User: The target is a PIN domain protein from Actinomycetes.

Target sequence: MTQLPLFDTSALLAFIYEEPGADHVEQHLSDGGMISAVNWSELGQKILHQNLGWANISQQLKAVGLIVQPVTEEDAEVAALLWEAGDGLSIADRLCLSMGQRLGVPIITADKAWAKFPGVTVIR

Starting nanobody, numbered sequentially along the chain: QLQLVESGGGLVQAGGSLRLSCTASGSLSYMGWFRQGPGKEREFVAVIRTGTGKTYYVDSVKGRFTISRDNAKNTLYLQMNSLKSEDTAVYYCAAYLGLSGMGAYWGKGTRVTVSS

Predicted starting complex, target first:
């Protein structure tokens, strides 16, 4: 059984907008993938703000194979340990990194700043 | 410009079947069907990714609806079986590049009414 990768918000936005790297995201999603509930909320907020039809986009993402995963207390504790002043990582970013570490799965992102973290694939 | 023309809508009893067709002048990455019921927003029903042929469905129609495409005729189909009253809607054929829907092409729609 193939382990499902974990996507951050930027990777799914690249897929949704057909930006560079979208094909890479699609390849990973073809057998299914995960997103933290926090990144799911962040994605939803951005789509709602742009009036692009969140209901239809979310249904299509789920139809492709995306699974929303709950954030745990362990994720929160590790995310606190990851905080560094000035590194530009949001709480959502740190929770995504924490979840990927806990689940032992690759993380797919469009954010080049994440290249320094083990287990992260940058799609751009 | 890409043109999409739907046909095959009509009145049908619950439990019945209809086959919708969409004649297209071309294609994009996604070819699919959306619907808009009375008082509701347009919603995703089914889509084919033209490059892979993979099909995706909203949960409410899985097992009842089948999307297919005849590449030679550039025609998209939606076979609708076991129809329910909640399937009553105007059905739209769509062609789009990505899920954002920017630059999407839409047909004029074909009305499906499911009576009990």
């Amino acid at each position: 059984m193939t382990q499902l990768p974990l996507f951050d918000t930027s990777a799914l936005l690249a897929f949704i907008y057909e930006e560079p790297g979208a094909d890479h995201v699609e390849q990973h999603l073809s057998d299914g993938g995960m997103i933290s509930a926090v990144n799911w909320s962040e994605l939803g907020q951005k789509i709602l703000h742009q009036n692009l039809g969140w209901a239809n986009i979310s249904q299509q993402l789920k139809a492709v194979g995306l699974i929303v995963q709950p954030v745990t207390e362990e994720d929160a504790e590790v995310a606190a340990l990851l905080w560094e002043a000035g590194d530009g990582l949001s709480i959502a970013d740190r929770l995504c990194l924490s979840m990927g570490q806990r689940l032992g799965v690759p993380i797919i992102t469009a954010d080049k700043a994440w290249a320094k973290f083990p287990g992260v694939t940058v799609i751009r | 410009q890409l043109q999409l023309v739907e046909s095959g809508g009509g009145l049908v009893q619950a439990g019945g079947s209809l086959r919708l067709s969409c004649t297209a002048s071309g294609s994009l990455s996604y070819m699919g069907w959306f619907r808009q019921g009375p008082g509701k927003e347009r919603e995703f029903v089914a889509v084919i990714r033209t490059g892979t042929g993979k099909t995706y469905y909203v949960d409410s129609v899985k097992g009842r609806f089948t999307i297919s495409r005849d590449n030679a005729k550039n025609t998209l189909y939606l076979q609708m079986n076991s129809l329910k009253s909640e399937d009553t809607a105007v059905y739209y054929c769509a062609a789009y590049l990505g899920l954002s829907g920017m630059g999407a092409y839409w047909g004029k729609g074909t009305r499906v009414t499911v009576s009990s």

Model: All structures and binding outcomes here are computational predictions, not measurements.

User: What does S100Y, in the binder's CDR3 loop, do?

Model: Computed binding drops sharply. Ser100 lies against target Tyr17 and shares a backbone hydrogen bond with target Ile16, whereas the variant cannot be placed reliably. The ring may be too bulky here.

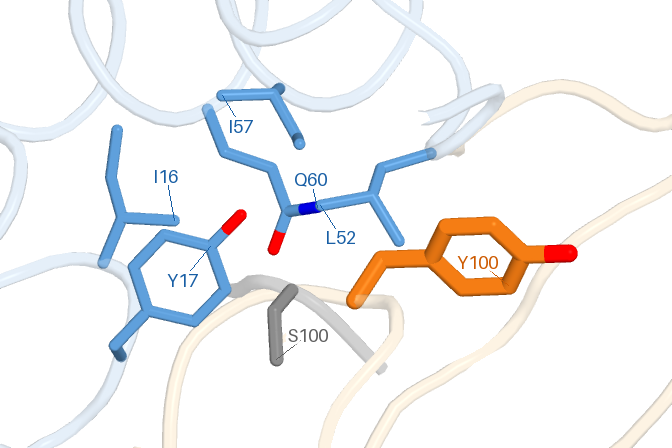
S100Y overlaid on the parent's pose near target Ile16 and Tyr17, with the old side chain gray, the new orange and target residues blue. In every panel, a dashed line is a polar contact in that particular model; the text goes by what most predictions agree on, which may be fewer bonds.

User: And L99Y, next door?

Model: It makes a much poorer predicted binder. Leu99 nestles against target Ile16, Gln60 and Leu61, also bonding to the Ile16 backbone. Tyrosine yields no trustworthy complex, suggesting that this largely nonpolar niche cannot take a long, polar-tipped ring.

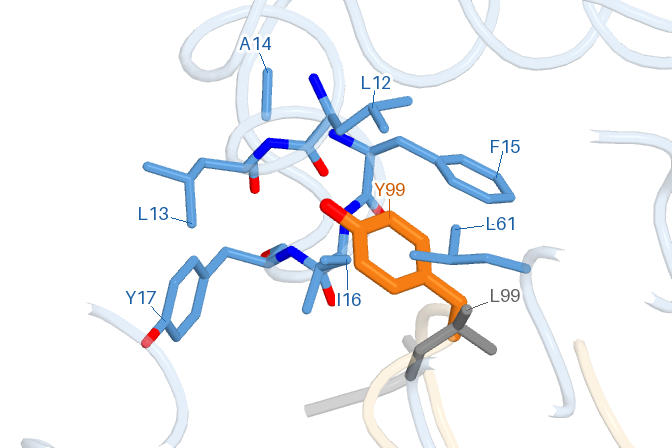
L99Y overlaid on the parent's pose near target Phe15, Ile16 and Leu61.

User: What about M102I, further along CDR3?

Model: Computed binding goes up greatly, and this becomes the parent sequence. Met102 rested on target Tyr17; Ile102 meets target Leu52 instead, while binder Tyr96 gains packing against target Gln60. A stiffer, branched hydrophobic side chain may seat the loop better.

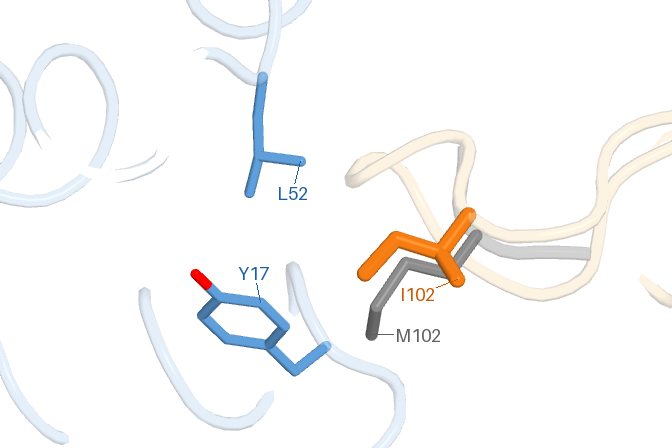
M102I with target Tyr17 and Leu52.

User: How does K54R in CDR2 fare?

Model: It is a better predicted binder, so the substitution is kept. Lys54 only grazed target Ser30. Arg54 packs against it and forms a salt bridge with target Glu26, which also gains a hydrogen bond from binder Thr52 and packing from binder Thr52 and Tyr56. Arginine's broad, charged tip plausibly organizes the loop around this acidic helix residue.

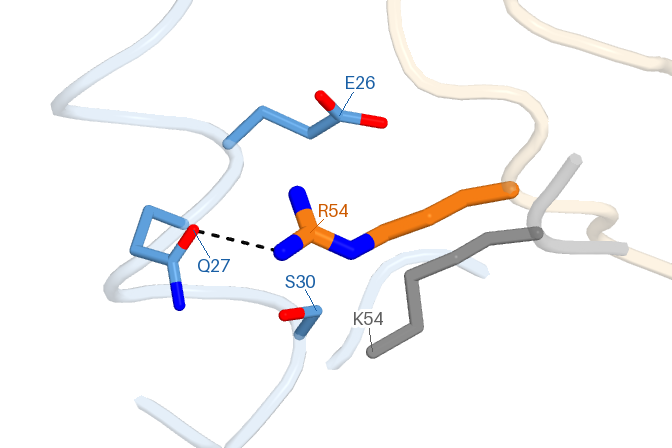
K54R with target Glu26, Gln27 and Ser30.

User: With M102I+K54R in the parent sequence, what does S100D do?

Model: Computed binding falls steeply. Serine's contacts with target Ile16 and Tyr17 give way to an uncertain placement. Aspartate is small, so the likelier problem is burying a charge among nonpolar residues.

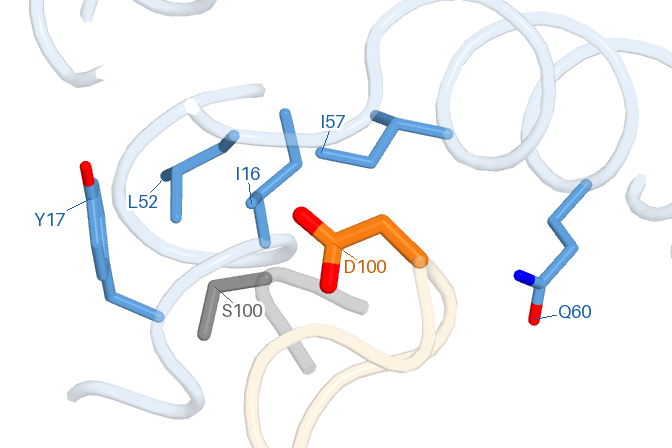
S100D overlaid on the parent's pose near target Ile16, Tyr17 and Leu52.

User: And S100Y on this parent sequence?

Model: Again it is a far poorer predicted binder. Tyr100 fits against target Ile16, Tyr17 and Leu52 but loses serine's backbone hydrogen bond. Binder framework residues Phe34, Arg42 and Phe44 all let go of target Asn56. Despite new packing elsewhere, the ring seems to lever the nanobody out of position.

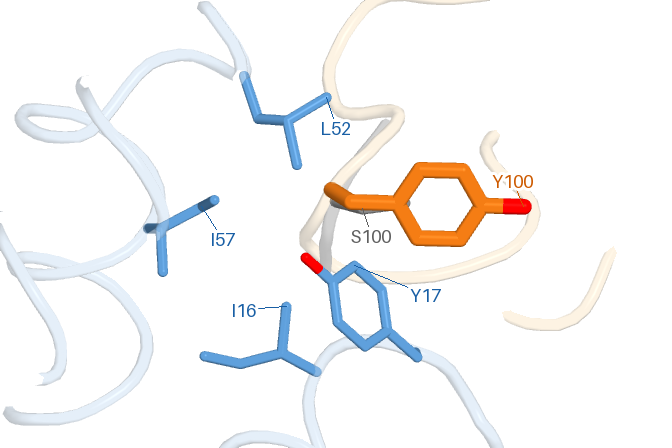
S100Y with target Ile16, Tyr17 and Leu52.

User: What happens with S29I in CDR1?

Model: Computed binding goes down a long way. Ser29 hardly reaches target Glu18, while Ile29 presses against it, and binder Arg49 and Thr52 lose their salt bridge and hydrogen bond, respectively, to target Glu26. Nonpolar bulk beside one glutamate may disturb the network around the other.

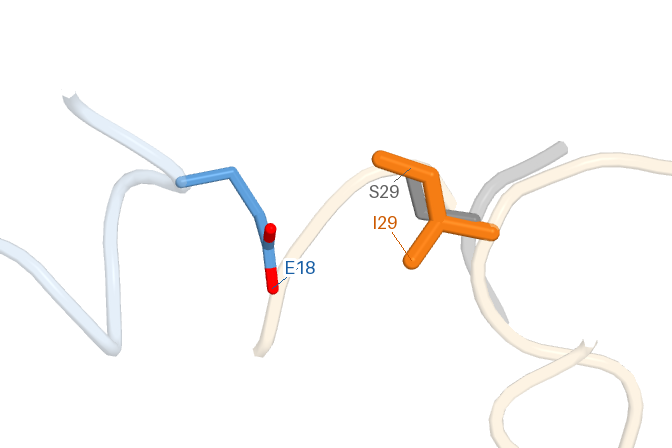
S29I with target Glu18.

User: What about L97I+S100T in CDR3?

Model: Computed binding is about level, so the parent sequence stays. Ile97 leans on target Glu18, which Leu97 only brushed. Thr100 keeps target Tyr17 and adds Leu52, but loses the backbone bond to Ile16. These changes may offset each other.

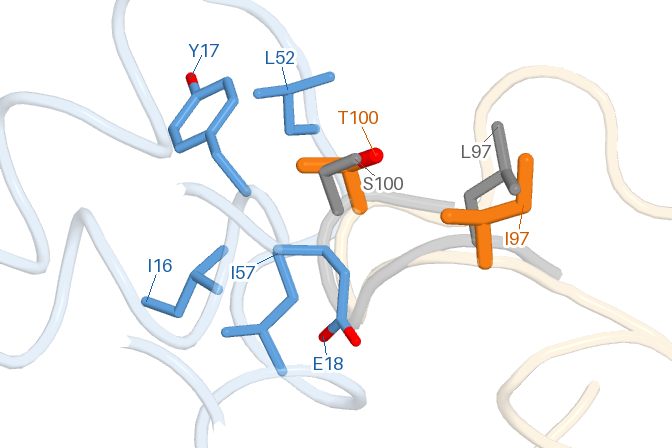
L97I+S100T with target Ile16, Tyr17, Glu18 and Leu52.

User: How does S29P do?

Model: The result is a much poorer predicted binder. Serine's faint contact with target Glu18 disappears, and binder Thr52 and Tyr56 lose contacts with target Glu26. Both proline and isoleucine thus unsettle CDR2, hinting that a small polar residue here supports the loops' arrangement.

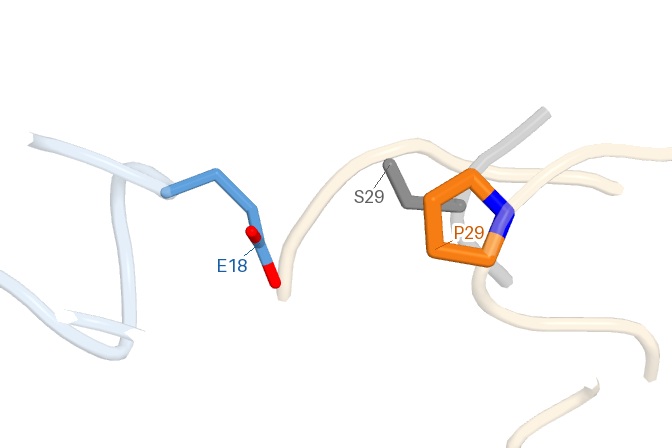
S29P with target Glu18.

User: And L97V+G98L?

Model: Computed binding declines heavily. Val97, like leucine, scarcely meets target Glu18. Leu98 packs against target Tyr17 and Glu18, where glycine made little contact, but binder Ser100 loses its hold on target Ile16 and Tyr17. Leu98 may crowd it out, though this round cannot separate the substitutions.

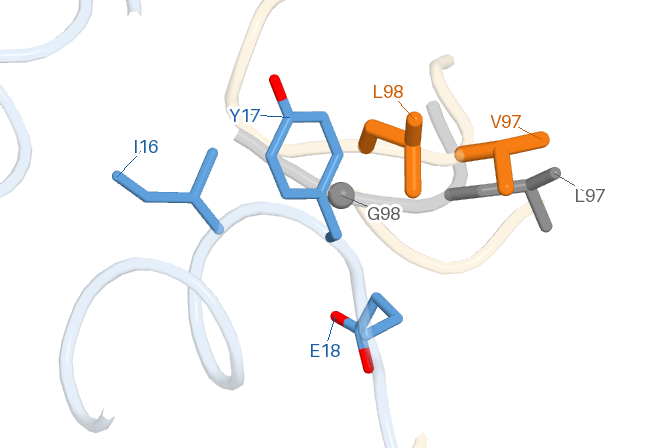
L97V+G98L with target Ile16, Tyr17 and Glu18.

User: What does R54T do?

Model: It sends computed binding far down. Arg54 engaged target Glu26 and Ser30, and the threonine variant has no dependable pose. Since lysine also supported a complex, length and positive charge probably both help here.

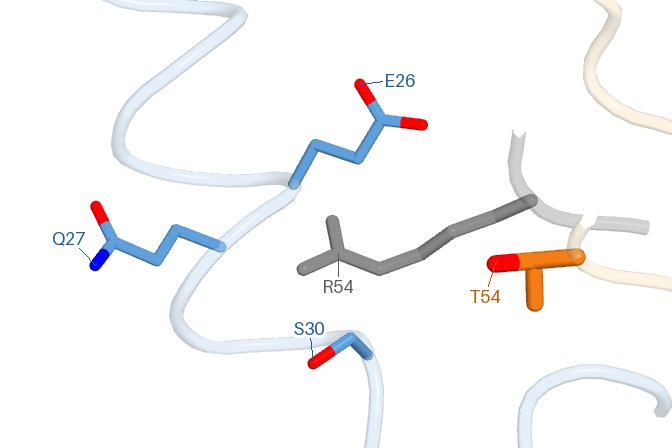
R54T with target Glu26, Gln27 and Ser30.

User: What about Y30N in CDR1?

Model: This is a far poorer predicted binder. Tyr30 only skims target Phe15 and Glu18, yet with asparagine the binding arrangement becomes uncertain. Those light contacts do not explain so large a loss.

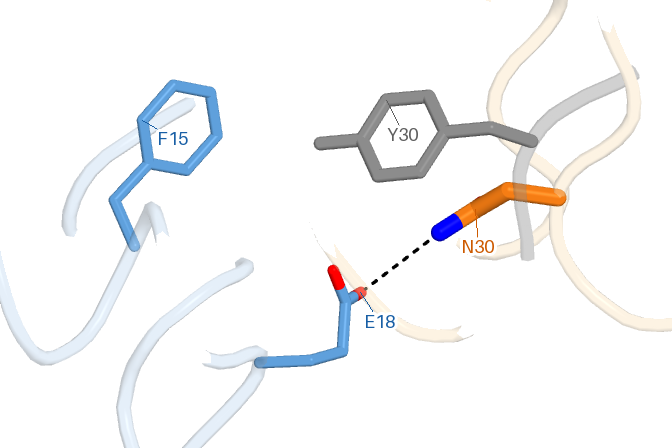
Y30N with target Phe15 and Glu18.

User: How does R54Y+L99I turn out?

Model: Computed binding plunges, and no reliable complex emerges. Tyrosine removes the charge that paired with target Glu26, while isoleucine reshapes the side chain that fitted against target Phe15, Ile16, Gln60 and Leu61. Either or both could be responsible.

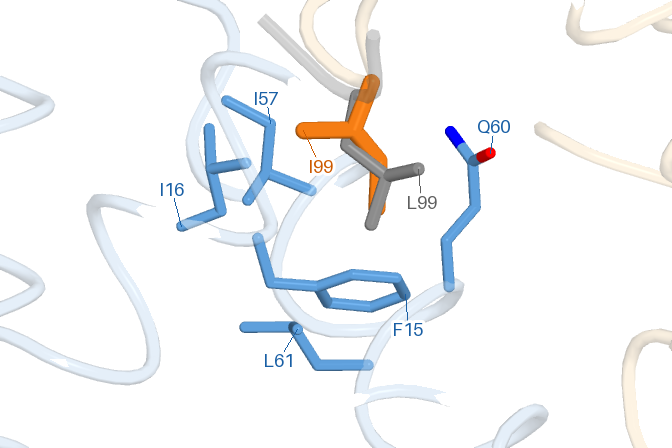
L99I from R54Y+L99I, overlaid on the parent's pose near target Phe15, Ile16, Gln60 and Leu61.

User: And Y30S+S100T?

Model: Computed binding is essentially unchanged, and neither substitution is kept. Binder position 30 loses its light contacts, while Thr100 retains the backbone bond to target Ile16. Binder Ser29 and Gly98 gain hydrogen bonds to target Glu18, perhaps compensating as binder Phe44 leaves target Ala63. Binder Tyr30 is therefore replaceable, at least in this pairing.

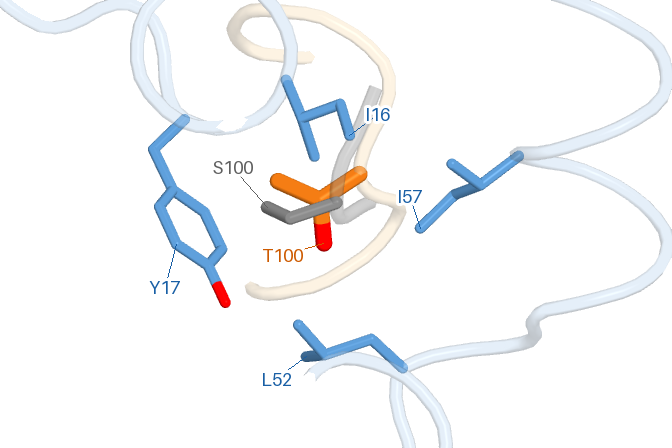
S100T from Y30S+S100T, with target Ile16 and Tyr17.

User: What comes of L99S?

Model: A much poorer predicted binder, with no convincing placement. Serine is probably too small and polar to fill leucine's space among target Phe15, Ile16, Gln60 and Leu61. Together with the tyrosine result, this suggests a niche selective for size and shape.

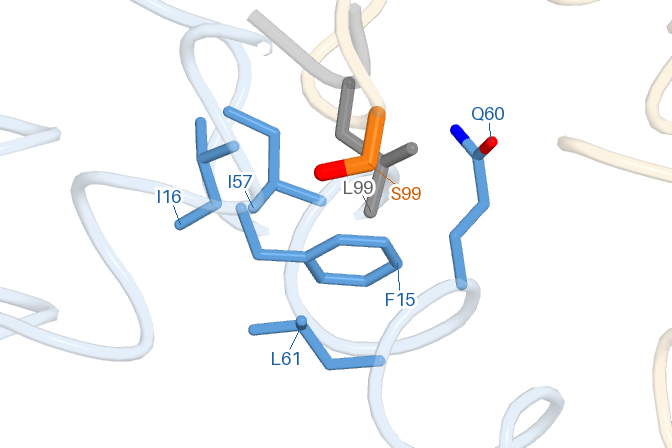
L99S overlaid on the parent's pose near target Phe15, Ile16, Gln60 and Leu61.

User: What about L97P+G98S?

Model: Computed binding rises strongly, making this the parent sequence. Pro97, like leucine, only brushes target Glu18. Where glycine made glancing contacts, Ser98 hydrogen-bonds to the target Ile16 backbone and rests on Tyr17.

Binder Tyr30 gains a hydrogen bond to target Glu18, binder Arg54 gains one to the target Glu26 backbone, and binder Arg49 meets target Phe15. In exchange, Arg54 leaves target Ser30 and binder Leu99 leaves target Leu61. Proline may stiffen the loop while serine adds a compact polar anchor, but neither can be credited alone.

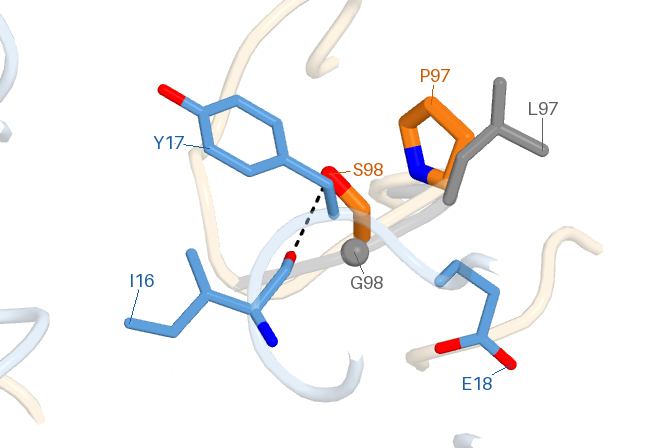
L97P+G98S with target Ile16, Tyr17 and Glu18.

User: And G103R in CDR3?

Model: Computed binding goes down, so glycine stays. Neither residue contacts the target consistently, leaving the loss unexplained by contacts. The loop may need glycine's flexibility.

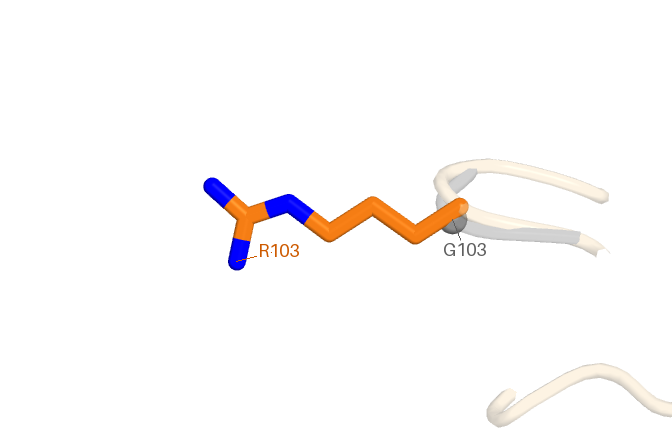
G103R, with no target residue near enough to draw.

User: Which design is best overall?

Model: K54R+L97P+G98S+M102I, a far better predicted binder than the start, with a confidently modelled interface.

Its sequence: QLQLVESGGGLVQAGGSLRLSCTASGSLSYMGWFRQGPGKEREFVAVIRTGTGRTYYVDSVKGRFTISRDNAKNTLYLQMNSLKSEDTAVYYCAAYPSLSGIGAYWGKGTRVTVSS

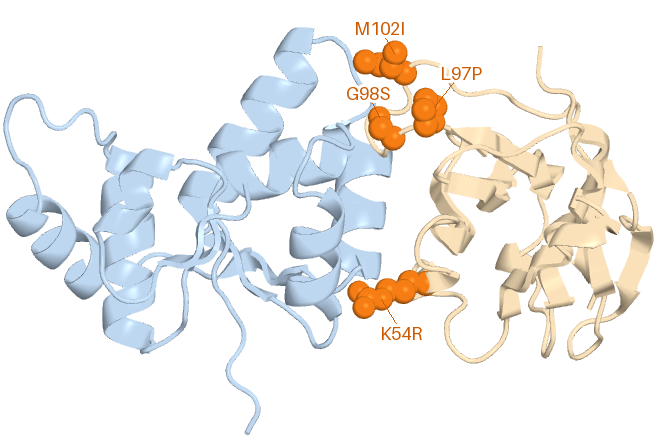
The final complex, with the target pale blue, the binder pale orange and the substituted side chains as orange spheres.

User: What does this target want from a binder?

Model: The predictions favor a closely fitted CDR3: leucine at 99 against target Phe15, Ile16 and Gln60, a small uncharged residue at 100 beside target Ile16 and Tyr17, isoleucine at 102 against target Leu52, and the Pro97 and Ser98 pair.

Around target Glu26, they favor positive charge and hydrogen bond donors, supplied by binder Arg49, Thr52, Arg54 and Tyr56. Binder Phe34, Arg42, Phe44 and Tyr96 hold the target helix carrying Asn56 and Gln60 through aromatic packing and hydrogen bonds.

In the binder, they disfavor tyrosine or serine at 99, a ring or negative charge at 100, threonine at 54, isoleucine or proline at 29, asparagine at 30, arginine at 103, and Val97 with Leu98. Added bulk tends to lower computed binding when its new packing displaces established polar contacts.